# Side-chain substitutions in a minibinder against a Leptospira HicB antitoxin

The target was the HicB family antitoxin of a type II toxin-antitoxin system from Leptospira.

Target sequence: MSHSSSIIPIHAKEFFSNNNGKILSLPVLVYRISDDEDHLIYVEVLSYGILGSGRDFQEAVDDLIETLKLYIEKVSSTPKIISVTQSSDVKIEKYKELFFKEKLNASGDNSNSKNIDELKSIDPTKLQIAI

Starting binder sequence: MTWREFRRELRRLRRLRAAADPEEALEIFERMNRLRMEHDHERFGVPIPPPILVRFTRETLQAILDLARRL

Every structure and binding outcome described here was predicted by computation, and none was measured.

Step 1. L67A, in helix 3 of the binder, amounted to an upgrade in predicted binding and became the running best. The leucine had rested against target F15 and L26, whereas alanine reached only F15. Elsewhere, binder W3 met target D35, binder F29 met target V84, and binder E59 formed a salt bridge with target K22. The smaller side chain may have let the helix settle more comfortably on this hydrophobic patch.

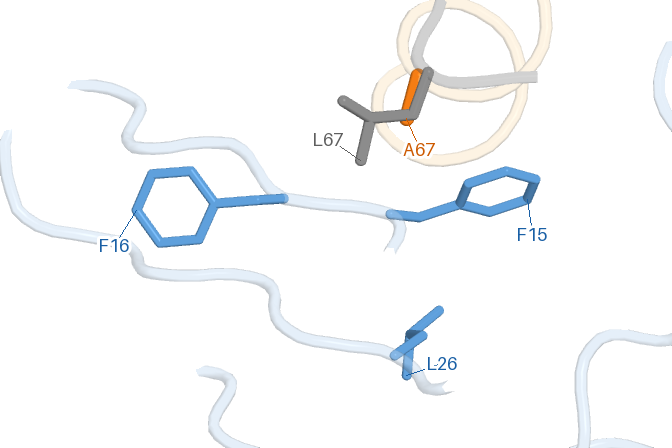
L67A with the old side chain in gray, the new one in orange, and target F15, F16 and L26 in blue. These views use one predicted model apiece and draw its polar contacts as dashes; the text follows the consensus of the predictions, so the two can differ.

Step 2. The R58L variant, also in helix 3, brought neither gain nor loss in predicted binding and was set aside. Leucine lay against target I72 as arginine had, suggesting that a nonpolar chain sufficed for this contact and the charge added little.

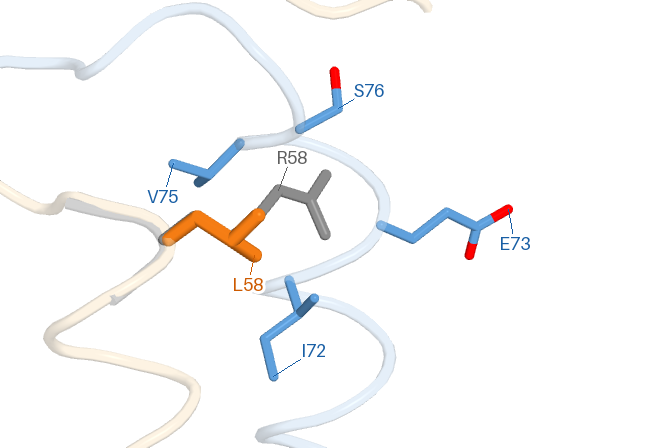
R58L beside target I72, E73, V75 and S76.

Step 3. The sequence containing A20L, in the loop between helices 1 and 2, was predicted to bind more loosely and was dropped. The alanine backbone had made a hydrogen bond to target K74, but leucine found no lasting partner. Helix 1 also suffered: binder W3, F6 and R7 lost contacts with target S5, L51 and L40, respectively, and new packing by binder F29 and P49 did not compensate. A bulkier residue in this loop may have shifted the way the adjoining helices met the target.

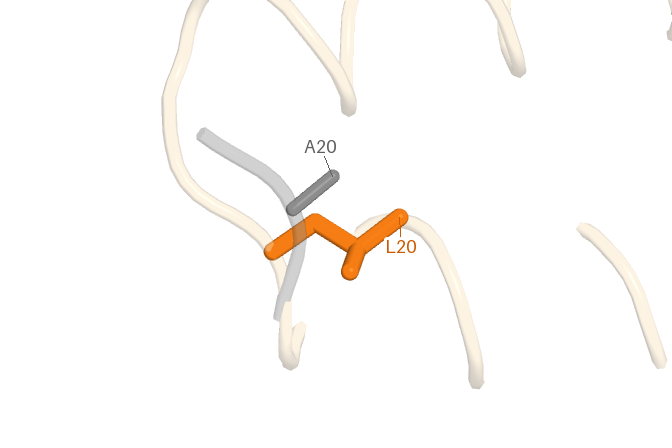
A20L, with the old binder laid onto the new pose and no target residue near enough to be drawn.

Step 4. M37A, in helix 2, counted as an upgrade to predicted binding and joined L67A in the running best. Methionine had touched T85 and S88 in a target loop, and alanine kept only T85. Binder F29 moved from target V84 to I50 and binder E30 reached target I82, although binder D40 came close to the like charge of target E44. One reading is that a long hydrophobic side chain was poorly suited to this polar loop, and that a methyl group allowed the helix a better fit.

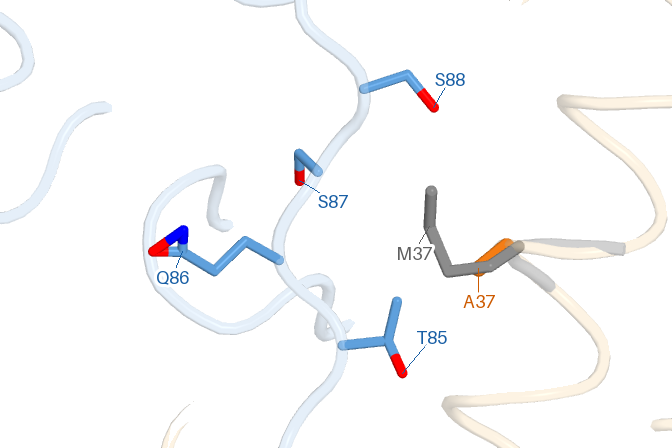
M37A beside target T85, Q86, S87 and S88.

Step 5. The F56K variant, in the loop after the binder's strand, came out level in predicted binding and was not retained. Phenylalanine had nestled against target Y48, Y71 and I82, with a main-chain hydrogen bond to target K80. Lysine held no consistent contact. Placing a charge at such a nonpolar site would ordinarily be costly, but new contacts elsewhere, including binder R17 with target L70 and binder L26 with target V75, may have offset the loss.

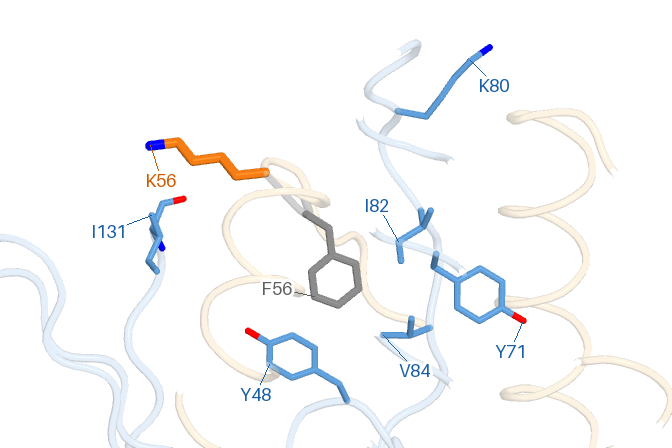
F56K with target Y48, Y71, K80, I82, V84 and I131.

Step 6. The sequence containing F56L bound about as tightly in the prediction, so phenylalanine stayed. Leucine preserved the backbone bond to target K80 and the contact with I82, but did not reach target Y48 or Y71. Binder R17 engaged Y71 instead. Together with the lysine result, this suggested that the aromatic ring was dispensable.

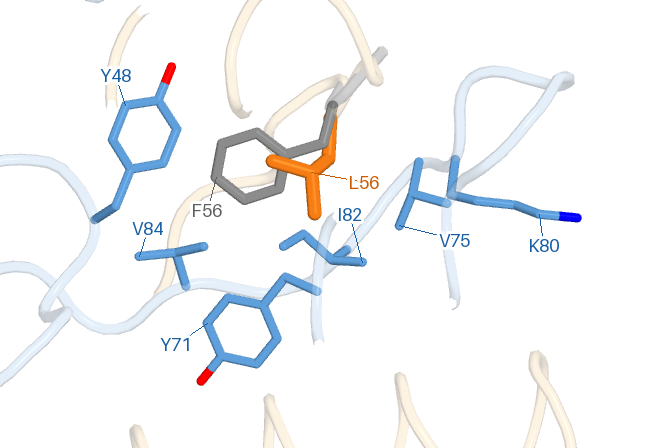
F56L with target Y48, Y71, V75, K80, I82 and V84.

Step 7. L53V, in the binder's strand, was a neutral substitution for predicted binding and was not carried forward. Leucine had lain across target I81 and S83, while the shorter valine only grazed I81 and I82. The binder paired with this target strand through the backbones of its neighboring residues I52 and V54, which may explain why the side chain between them could shrink. Valine is also well suited to strands.

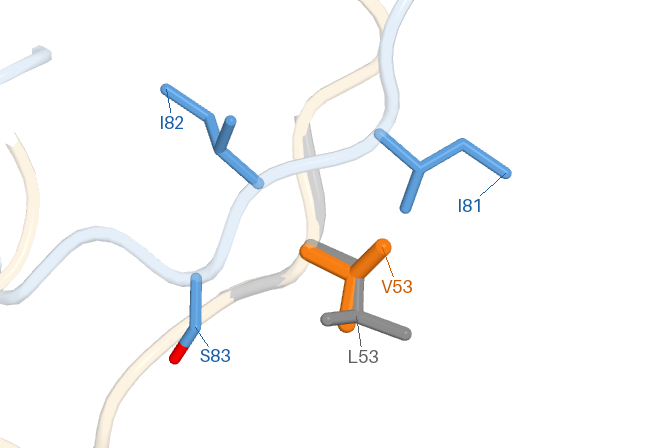
L53V beside target I81, I82 and S83.

Step 8. The A25G variant, in helix 2, showed no computed gain or loss, and the running best stood. Removing the methyl group reduced the packing against target K74 to a glancing touch. Glycine usually makes a helix less stable, but neither that tendency nor the thinner contact registered in the outcome.

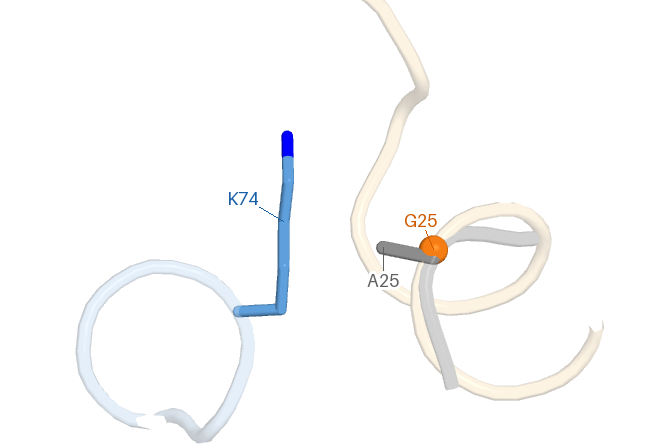
A25G beside target K74.

Step 9. The sequence containing R17M, in helix 1, was predicted to bind more tightly, making L67A/M37A/R17M the running best. Arginine had donated a hydrogen bond to the backbone of target T67, whereas methionine settled against L70 and Y71 on the same target helix. A flexible, uncharged chain plausibly matched this leucine and tyrosine surface better. Binder I52 also regained contact with target V84, and the improvement came despite the loss of a salt bridge between binder R4 and target E37.

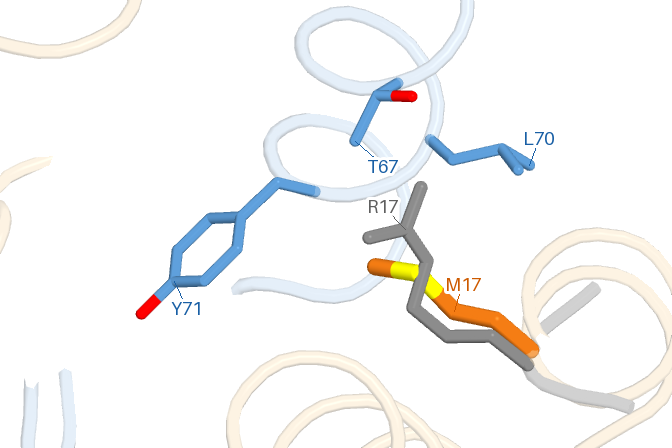
R17M beside target T67, L70 and Y71.

Step 10. D40E, in helix 2, proved neutral for modelled binding and was left out. The longer glutamate kept the salt bridge to target K91, leaned against that lysine, and added hydrogen bonding to target S88. Like aspartate, however, it sat near the negative charge of target E44, and binder R36 lost its salt bridge to that residue. The gains and losses may have cancelled.

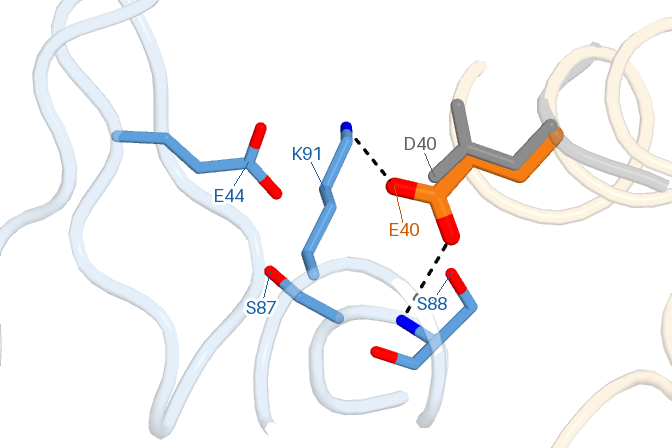
D40E with target E44, S87, S88 and K91.

Step 11. The R58L variant, made this time on the updated running best, again gave no predicted gain or loss and was not kept. Here arginine had formed hydrogen bonds to the backbone of target I72 and V75. Leucine, whose side chain cannot form them, touched target S77 instead. Those bonds, near the end of a target helix, apparently gave little net benefit.

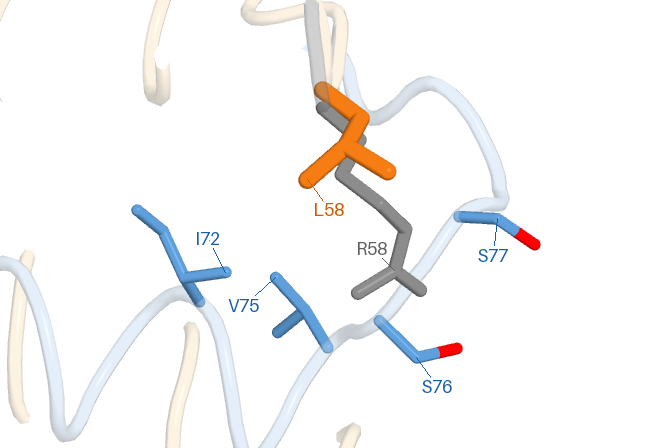
R58L beside target I72, V75, S76 and S77.

Step 12. The sequence containing R14K, in helix 1, had essentially unchanged predicted affinity, and arginine remained. Lysine reproduced the salt bridge to target D63, the hydrogen bonds to the D63 backbone and to T67, and the packing against T67 and L70. It added a salt bridge to target E66 without evident benefit. Either long, positive side chain seemed to suit this acidic stretch of helix.

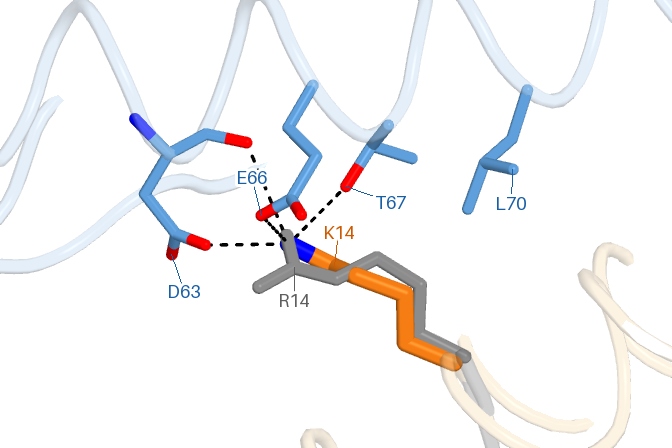
R14K with target D63, E66, T67 and L70.

Step 13. F56M was a neutral change for predicted binding and was not adopted. From the binder's loop, methionine covered target Y48, Y71 and I82 as the ring had. It also made the main-chain bond to target K80, which the running best by then lacked. Since lysine, leucine and methionine each fared about as well as phenylalanine, coverage of this patch was a poor guide to the outcome.

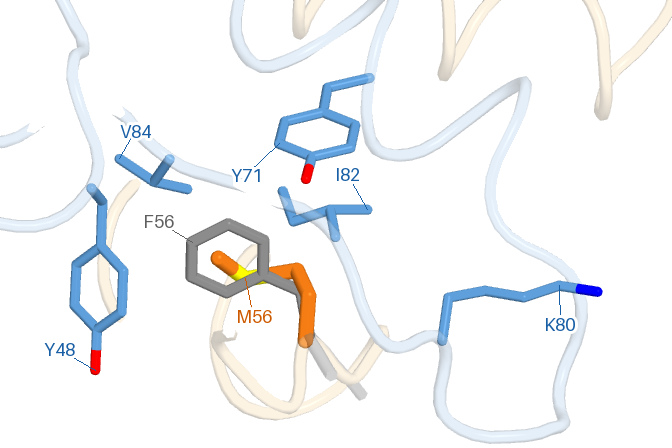
F56M with target Y48, Y71, K80, I82 and V84.

Step 14. The R4H variant, near the start of helix 1, neither gained nor lost in computed binding, so the running best held. Arginine had formed a salt bridge with target D38 and engaged target E37 through packing and a backbone hydrogen bond. Histidine offered only a hydrogen bond to D38. Water competes strongly for charged groups, which may explain why the ion pair with this acidic loop was replaceable.

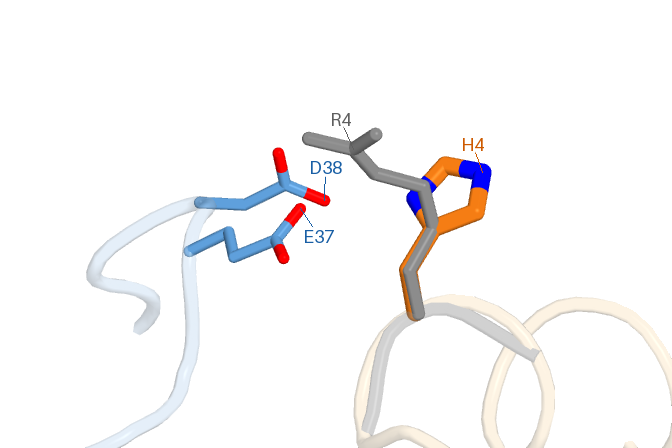
R4H beside target E37 and D38.

Step 15. The sequence containing N33S, in helix 2, was expected to bind with much the same tightness and was passed over. Asparagine had hydrogen-bonded to the backbone of target Y48 and T85 and rested on V84. The shorter serine kept only the T85 bond. New contacts of binder F29 with target I50 and of binder D40 with target S88 may have made up the difference.

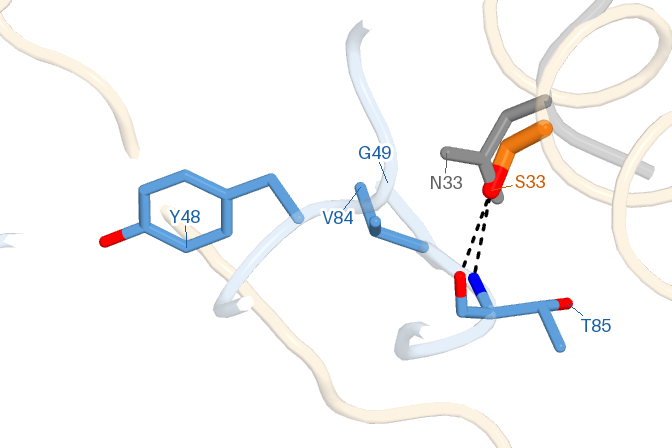
N33S with target Y48, G49, V84 and T85.

Step 16. F29L, also in helix 2, counted as neutral for predicted binding, and phenylalanine was retained. Leucine stayed against target Y71 and I82 but fell short of T67. Farther along the helix, binder N33 and R36 gained packing with target T85 and L51, respectively. A smaller hydrophobic side chain appeared adequate here.

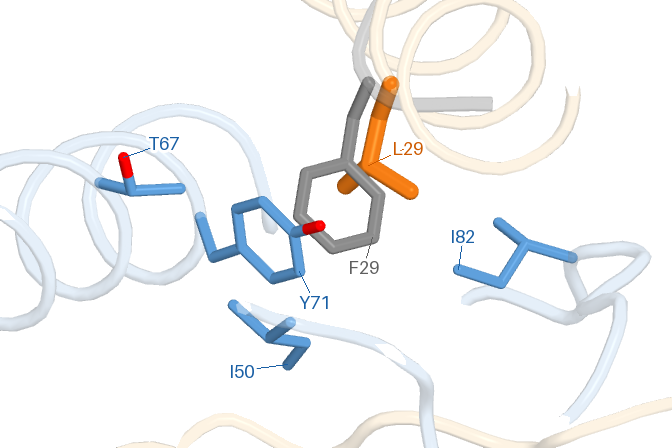
F29L with target I50, T67, Y71 and I82.

Step 17. The A63V variant, in helix 3, was no better and no worse in predicted binding and was not taken up. Alanine had merely skimmed target S17, N19 and L24, and valine likewise only brushed S17 and L24. The added bulk apparently found no pocket to fill.

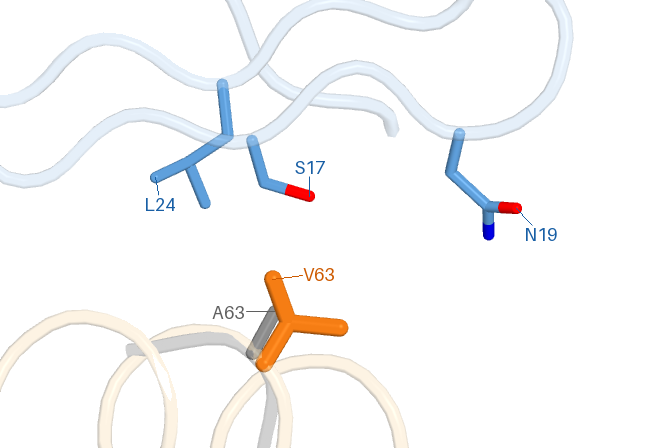
A63V near target S17, N19 and L24.

Step 18. The sequence containing R58M, in helix 3, bound with about the same modelled tightness, leaving the running best unchanged. Methionine exchanged arginine's hydrogen bonds to the backbone of target I72 and V75 for packing against I72, V75 and S76. As in both leucine steps, the position seemed to accept charged and nonpolar side chains equally.

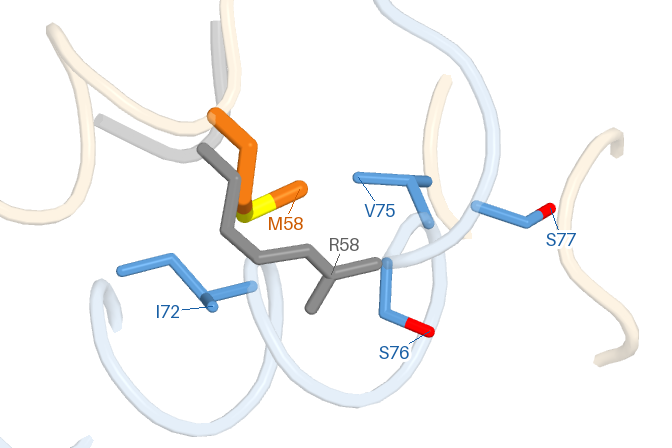
R58M beside target I72, V75, S76 and S77.

The best design overall was L67A/M37A/R17M, which ranked far above the starting binder in predicted binding and had a confidently modelled interface.

Final binder sequence: MTWREFRRELRRLRRLMAAADPEEALEIFERMNRLRAEHDHERFGVPIPPPILVRFTRETLQAILDAARRL

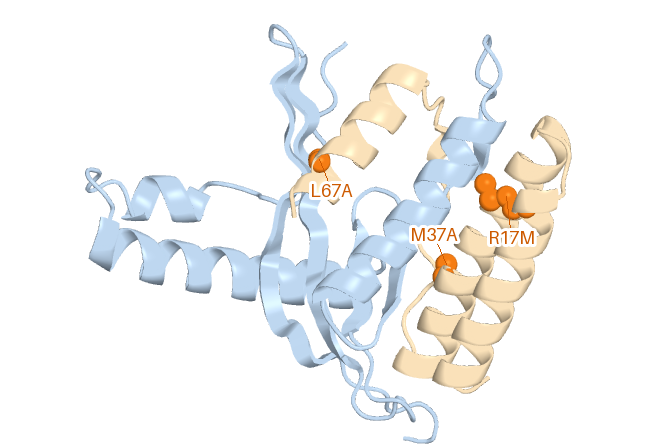
The whole final complex, with the target in pale blue, the binder in pale orange, and the side chains that differ from the start as orange spheres.

The predictions favored small side chains at binder position 67, facing target F15, and at position 37, facing target T85. At position 17 they favored nonpolar methionine over arginine against target L70 and Y71. The same exchange at position 58 was neutral, so its value appeared to depend on the local surface.

Much of the remaining modelled interface was hydrophobic. Binder I52 and V54 paired with the target strand at V84 and I82. Binder L61, I64, L65 and L71 covered a surface that included target F15, L26, I65 and I72, while binder W3 and F44 met target S5 and I33. Positive charges at binder R7 and R43 complemented the acidic target loop from D35 to D38. None of these binder positions was varied, so their importance was inferred from contacts alone. Among those that were varied, position 14 accepted arginine or lysine opposite target D63, position 29 phenylalanine or leucine against target Y71, and position 40 either acid opposite target K91. Positions 4, 25, 33, 53, 56, 58 and 63 tolerated the substitutions tried without benefiting from them.

The predictions argued against bulk in particular places: leucine at binder position 67, methionine at 37, and leucine in the loop at 20, where the backbone bond to target K74 was lost. At each of these they favored alanine.